Client: How does a nanobody grip a site where greasy side chains lie among charged and polar ones? My target is a bacterial Acb2/Tad1 hairpin domain-containing protein.

Target sequence: MSKLSAEQEADLDHAYGYHAPSPDQIERYAAINAAAKNFERVVLEQCPSSADRSAAQRQIRDARMTANRSIALHK

Starting nanobody: QWQLVESGGGLVQAGGSLRLSCTASGFTYIPDIMGWYRQTAGNEREWVAFIYKDGTTYYADSVKGRFTISRDNAKNTVYLQMNSLKPEDTAVYYCATLDVPRGYLMSWGQGTPVTVSS

Backbone model:
């Protein structure tokens, strides 16, 4: 008994497949990475050492990865 | 991150040629994409050429027909053959990799300066 439609299976194949980046996407990844690095730099410069600062750093790095995934998976 | 070492820059007369090389290390796999950027003073870094693991290439319009990118996957090395050089090609040239498994991180070399005199 199948729980997934053909469309759902195709969406999984797309989401978990390799998507070779185009030159335009590489430029978009570079922009996202640079912005994230700059945000983390400001956090390190402006925030006292604390658990909250460490959490902010992790959250910036997570946001970078998620943003780049949106670029990579866009049809 | 990937460690990238560029070489081959220098001073050359307009119409001349240079060959840049860049060796990538730091991981047990080869990068999906390697490429070259360049930067002139006061301007943003711009892409020049990319080459993919499978040999597919892309060039910026300003260098098409004059520059050729190639790679040696066994040596983890990318090359940029620059022919018919113009004073406008004067820049610091940076090797770059895109690390797809690590979430599309870019790694950069230190840069190798190229000066094309008229």
């Amino acid at each position: 008994m199948s729980k997934l439609s053909a469309e759902q299976e195709a969406d999984l194949d797309h989401a978990y497949g390799y998507h070779a980046p185009s030159p335009d996407q590489i430029e978009r990844y570079a922009a996202i990475n640079a912005a994230a690095k700059n945000f983390e730099r400001v956090v390190l410069e402006q925030c006292p050492s604390s658990a909250d600062r460490s959490a902010a750093q992790r959250q910036i790095r997570d946001a970078r990865m998620t943003a780049n995934r949106s670029i990579a998976l866009h049809k | 991150q990937w460690q990238l070492v560029e070489s081959g820059g220098g001073l050359v007369q307009a119409g001349g040629s240079l060959r840049l090389s860049c060796t990538a290390s730091g991981f047990t796999y080869i990068p999906d994409i390697m490429g070259w950027y360049r930067q002139t003073a006061g301007n943003e870094r711009e892409w020049v050429a990319f080459i993919y693991k499978d040999g597919t290439t892309y060039y910026a319009d300003s260098v098409k027909g004059r520059f050729t990118i190639s790679r040696d996957n066994a040596k983890n090395t990318v090359y940029l053959q620059m022919n018919s050089l113009k004073p406008e090609d004067t820049a610091v040239y940076y090797c770059a990799t895109l690390d797809v498994p690590r979430g599309y991180l870019m790694s950069w070399g230190q840069g190798t300066p190229v000066t094309v005199s008229s």

Consultant: It has to cover nonpolar surface without stranding polar groups away from water. Every structure here is computed, and every verdict on binding comes from a prediction rather than a measurement. Numbering runs sequentially along each chain, not by an antibody scheme.

Client: The binder's I33, in CDR1, rests against target P21 and I26. What does I33V do?

Consultant: Predicted affinity rises, and this variant becomes the incumbent. Valine keeps I26 and lets go of P21, so the smaller side chain may simply fit more comfortably.

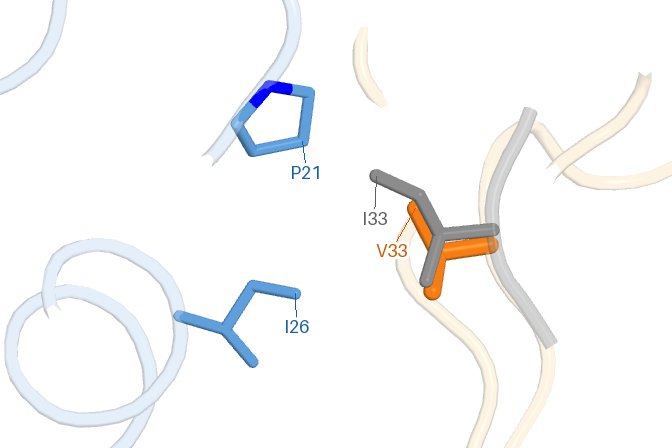
I33V beside target P21 and I26, with the old side chain gray, the new one orange and target residues blue. Here and below, any dashes link polar atoms that lie close in one sampled model; the discussion ignores those that don't recur across predictions.

Client: In CDR3, Y104 touches target Y29, N68 and A72, and its backbone hydrogen-bonds to N33. What about Y104W?

Consultant: It is predicted to be harmless, and the incumbent stays. Tryptophan adds target M65 and R69, but binder R102 loses its backbone bond to target R64, perhaps cancelling the benefit.

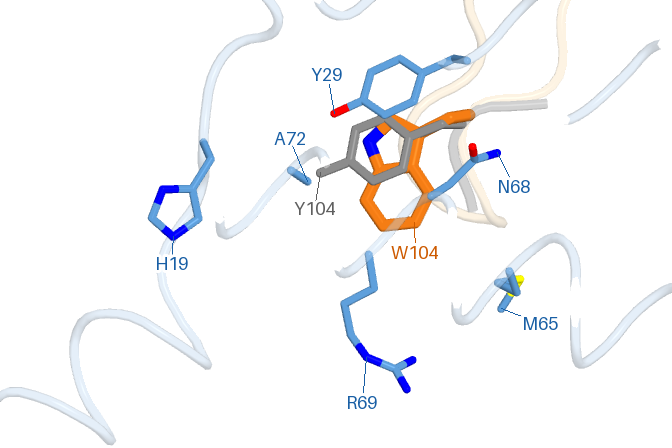
Y104W with target H19, Y29, M65, N68, R69 and A72.

Client: Y58, in CDR2, lies against target P23. How does Y58M fare?

Consultant: It is predicted to bind worse and is dropped. No reliable pose emerges, though a flat ring plausibly suits proline better than a flexible chain does.

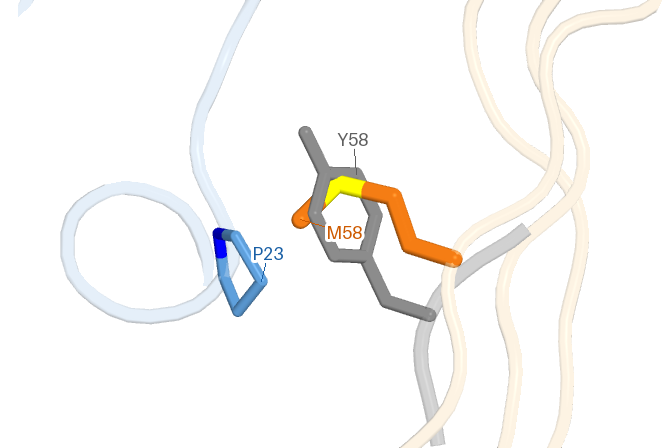
Y58M beside target P23.

Client: And Y104Q, replacing the ring that meets target Y29, N68 and A72?

Consultant: Predicted affinity is about level, so tyrosine stays. Glutamine gives up A72 but holds Y29, N68 and the backbone bond to N33, which apparently suffices in this design.

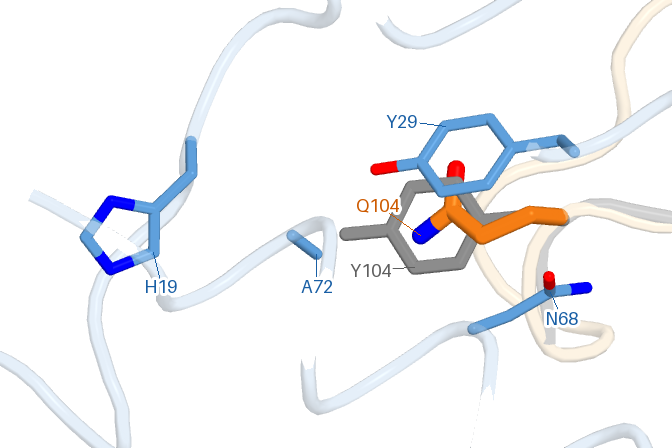
Y104Q with target H19, Y29, N68 and A72.

Client: F50, in CDR2, covers target P23 and I26. What happens with F50R?

Consultant: That is a predicted loss, and phenylalanine remains. The variant cannot be placed with confidence; a charge probably sits poorly against those nonpolar residues.

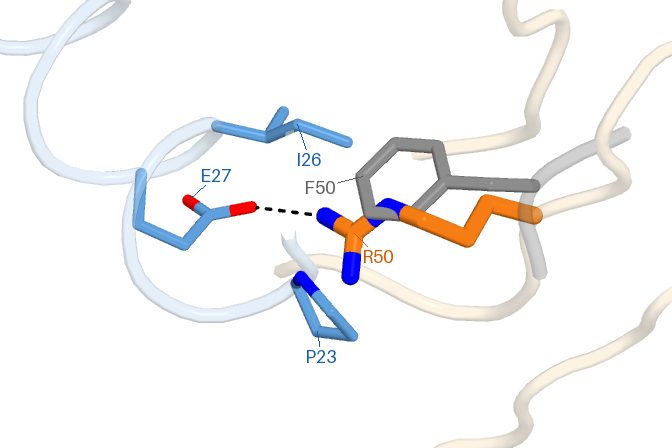
F50R with target P23, I26 and E27.

Client: What if Y104E puts an acid where tyrosine meets target Y29, N68 and A72?

Consultant: Predicted affinity falls sharply, leaving the incumbent in place. There is no trustworthy pose, but since the similarly sized glutamine is tolerated, the charge is the likely cause.

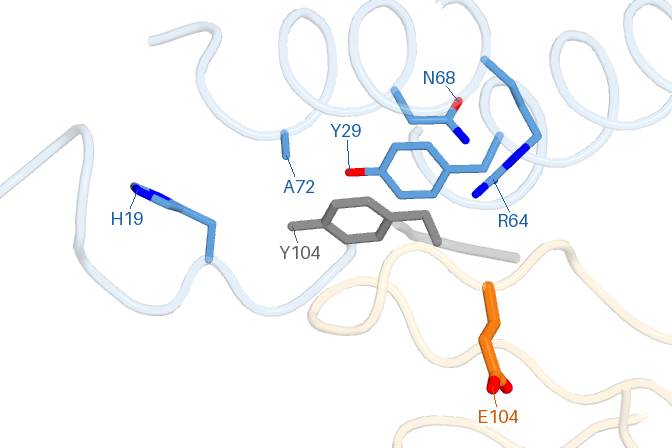
Y104E laid onto the earlier design's pose, with target H19, Y29, R64, N68 and A72.

Client: G103, in CDR3, hydrogen-bonds through its backbone to target R64 and N68. What does G103M bring?

Consultant: A predicted gain, so it joins V33 in the incumbent. Methionine keeps those bonds and lies along target M65, N68 and R69, probably covering surface that glycine leaves bare. Elsewhere, binder Y104 gains a hydrogen bond to the target's H19 backbone, while binder L98 loses target Y29.

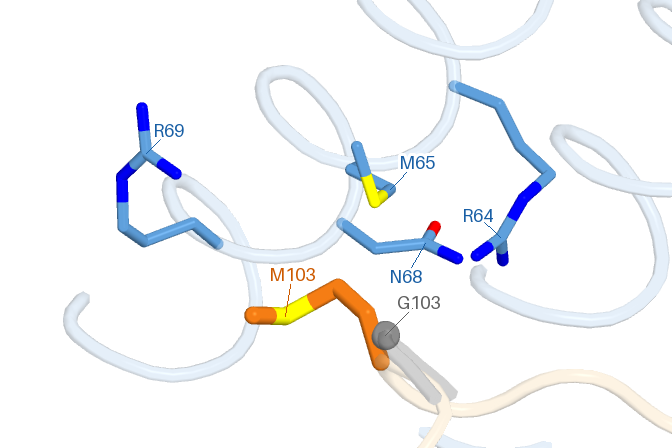
G103M with target R64, M65, N68 and R69.

Client: L105, also in CDR3, leans on target R64. How about L105K?

Consultant: Predicted binding hardly changes, and the edit is not kept. Lysine still touches R64, perhaps using its hydrocarbon stem as leucine would, and binder L98 regains target Y29.

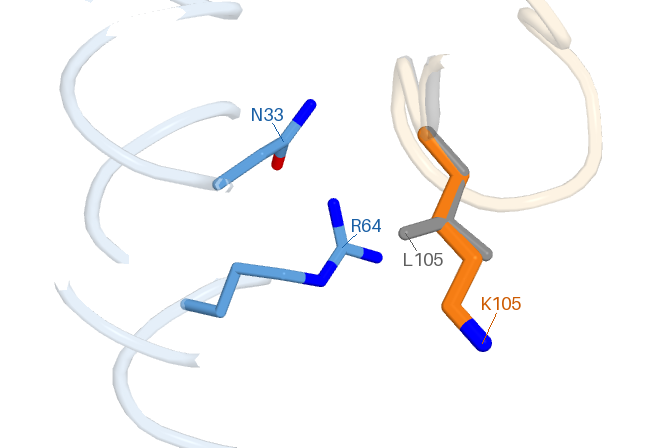
L105K with target N33 and R64.

Client: Binder Y104 now bonds to target H19 and N33 and touches Y29, N68 and A72. What does Y104W do here?

Consultant: This time it is predicted to be harmful, so tyrosine stays. Tryptophan reaches target R69 but forfeits the H19 bond. Binder R102 loses its backbone bond to target R64, and binder M103 loses both its bond to N68 and its contact with R69. The larger ring seems to compete with methionine for room.

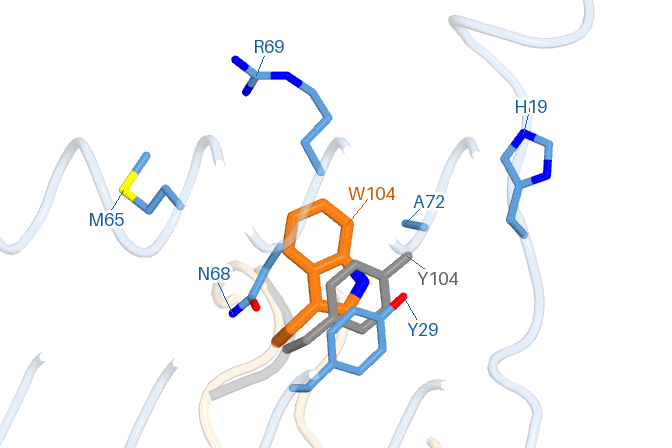
Y104W in the M103 design, with target H19, Y29, M65, N68, R69 and A72.

Client: And Y104Q, replacing that same tyrosine with its bond to target H19?

Consultant: The variant is expected to be a much weaker binder and is set aside. With no dependable pose, I can only infer that the loop relies more on tyrosine once M103 is present. An edit's tolerance can change with its neighbours.

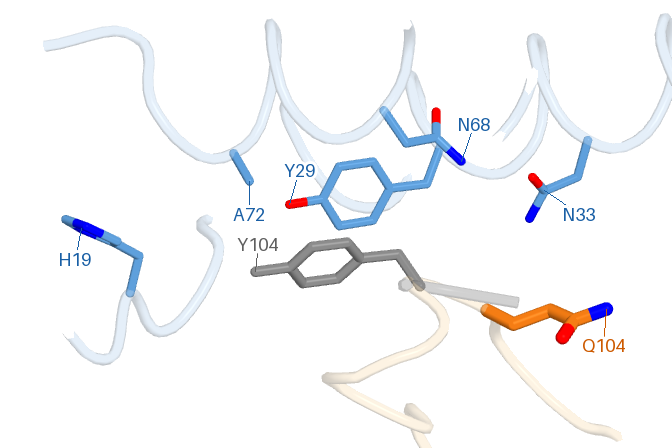
Y104Q in the M103 design, with target H19, Y29, N33, N68 and A72.

Client: Binder V33 touches target I26. What comes of V33L?

Consultant: A large predicted loss, so valine is retained. The binding arrangement is uncertain, but valine beating both isoleucine and leucine suggests a tight space suited to a short side chain branched near the backbone.

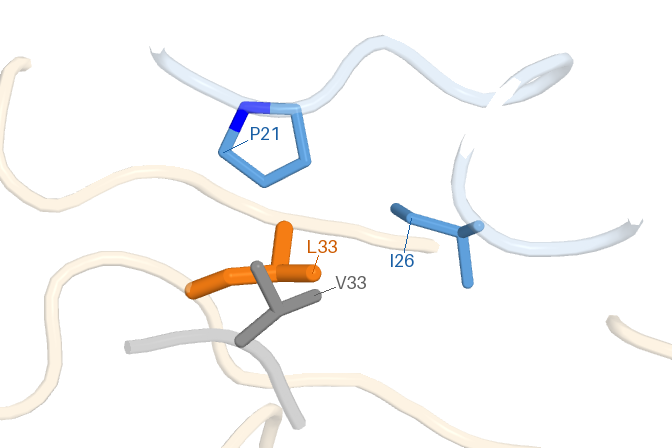
V33L beside target P21 and I26.

Client: What about F50D, at the ring covering target P23 and I26?

Consultant: Predicted affinity falls, and the incumbent stands. Aspartate only grazes those residues, and framework Y37 loses its hydrogen bond to target E27, although binder L98 regains target Y29. As with arginine, a charged group seems a poor substitute for nonpolar cover.

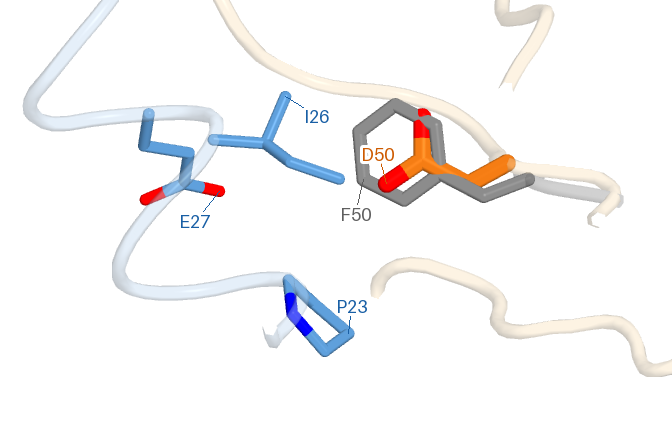
F50D with target P23, I26 and E27.

Client: L98, in CDR3, sits against target P21 and I26. How does L98N do?

Consultant: It is predicted to bind far worse and is discarded. No convincing pose is available; an amide would presumably shed water here without finding hydrogen-bond partners.

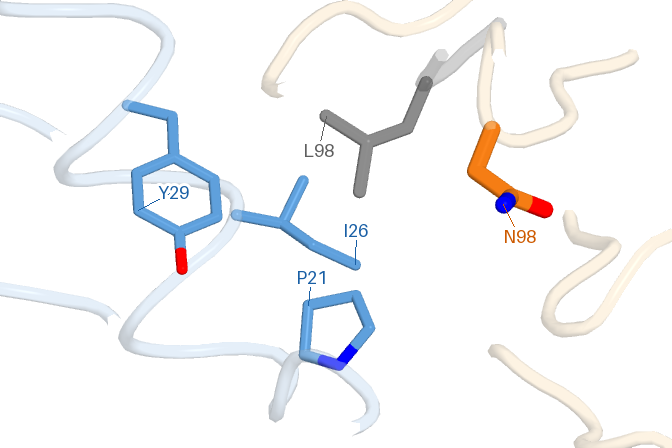
L98N with target P21, I26 and Y29.

Client: Binder M103 lies along target M65, N68 and R69. What is the effect of M103D?

Consultant: The edit is predicted to be harmful, so methionine stays. Aspartate preserves the backbone bonds but packs only against M65, while binder L98 regains target Y29. The nearby target arginines apparently do not repay the lost coverage.

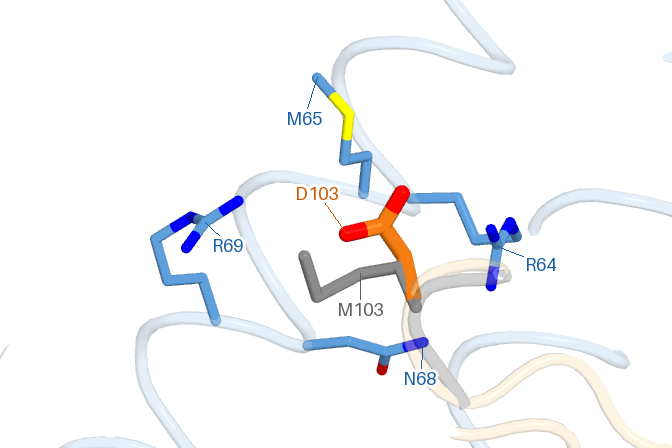
M103D with target R64, M65, N68 and R69.

Client: And L98V, changing the leucine against target P21 and I26?

Consultant: This variant is expected to be a stronger binder and becomes the incumbent. Valine touches only I26, but binder V33 and Y104 both pick up target P21. A smaller, still nonpolar residue may let its neighbours settle closer.

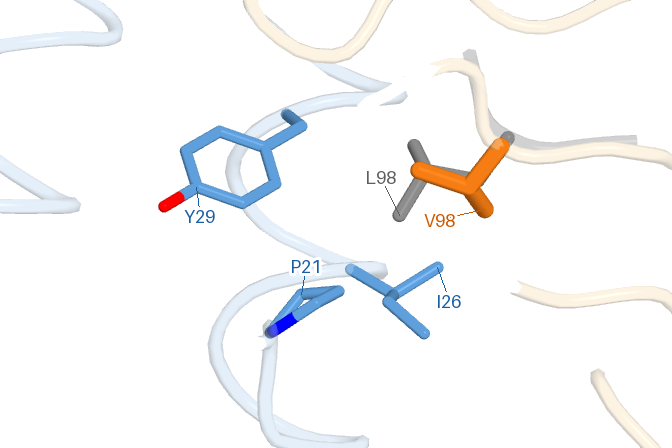
L98V with target P21, I26 and Y29.

Client: V100, in CDR3, contacts target Y18 and P21. What does V100M do?

Consultant: Predicted affinity falls, and valine is kept. Methionine holds those contacts and adds target H19 and A20, so the contacts do not explain the result.

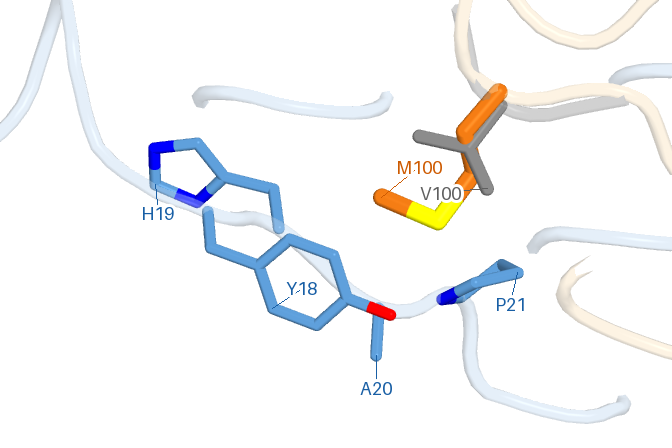
V100M with target Y18, H19, A20 and P21.

Client: What about M103G, removing the side chain that meets target M65, N68 and R69?

Consultant: It is a predicted loss, so M103 remains. Glycine retains the backbone bonds to target R64 and N68 without the packing, which supports the idea that methionine's side chain itself contributes.

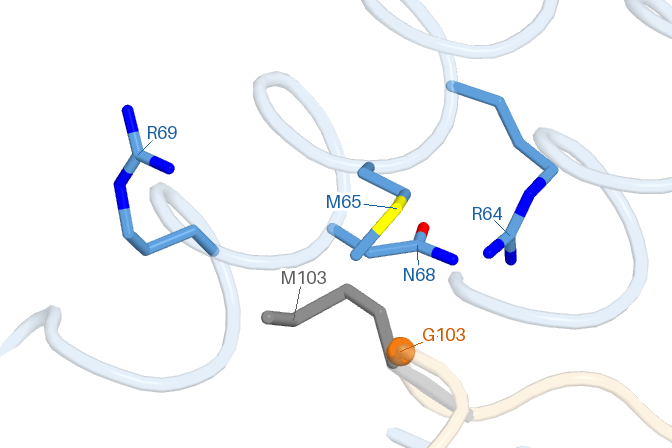
M103G with target R64, M65, N68 and R69.

Client: Which design comes out best overall?

Consultant: The one carrying I33V, L98V and G103M. It is predicted to bind far better than the start, with moderate confidence in the modelled interface.

Final nanobody: QWQLVESGGGLVQAGGSLRLSCTASGFTYIPDVMGWYRQTAGNEREWVAFIYKDGTTYYADSVKGRFTISRDNAKNTVYLQMNSLKPEDTAVYYCATVDVPRMYLMSWGQGTPVTVSS

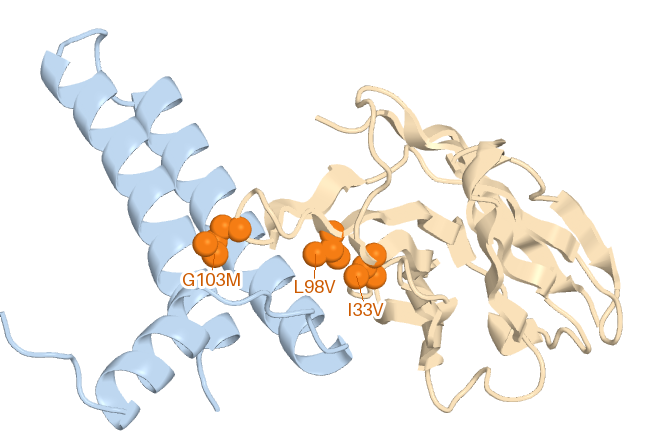
The final complex, with the target pale blue, the binder pale orange and side chains that differ from the start as orange spheres.

Client: So what does this target want from a binder?

Consultant: The predictions favor nonpolar cover over target P21, P23 and I26, with aromatic rings at binder positions 50 and 58 and compact valines at 33 and 98. In CDR3 they also favor valine at 100, methionine at 103 across target M65, N68 and R69, and, beside that methionine, tyrosine at 104 bonding to the target's H19 backbone.

The model also has binder D32, Y37 and Y52 hydrogen-bonding to target Y18, E27 and the P21 backbone, respectively, with packing from binder W47 and M106, though no edit tests these. Binder position 105 tolerates lysine. The predictions argue against charge at 50, acids at 103 or 104, an amide at 98, and longer side chains at 33 or 100, even where extra length adds contacts.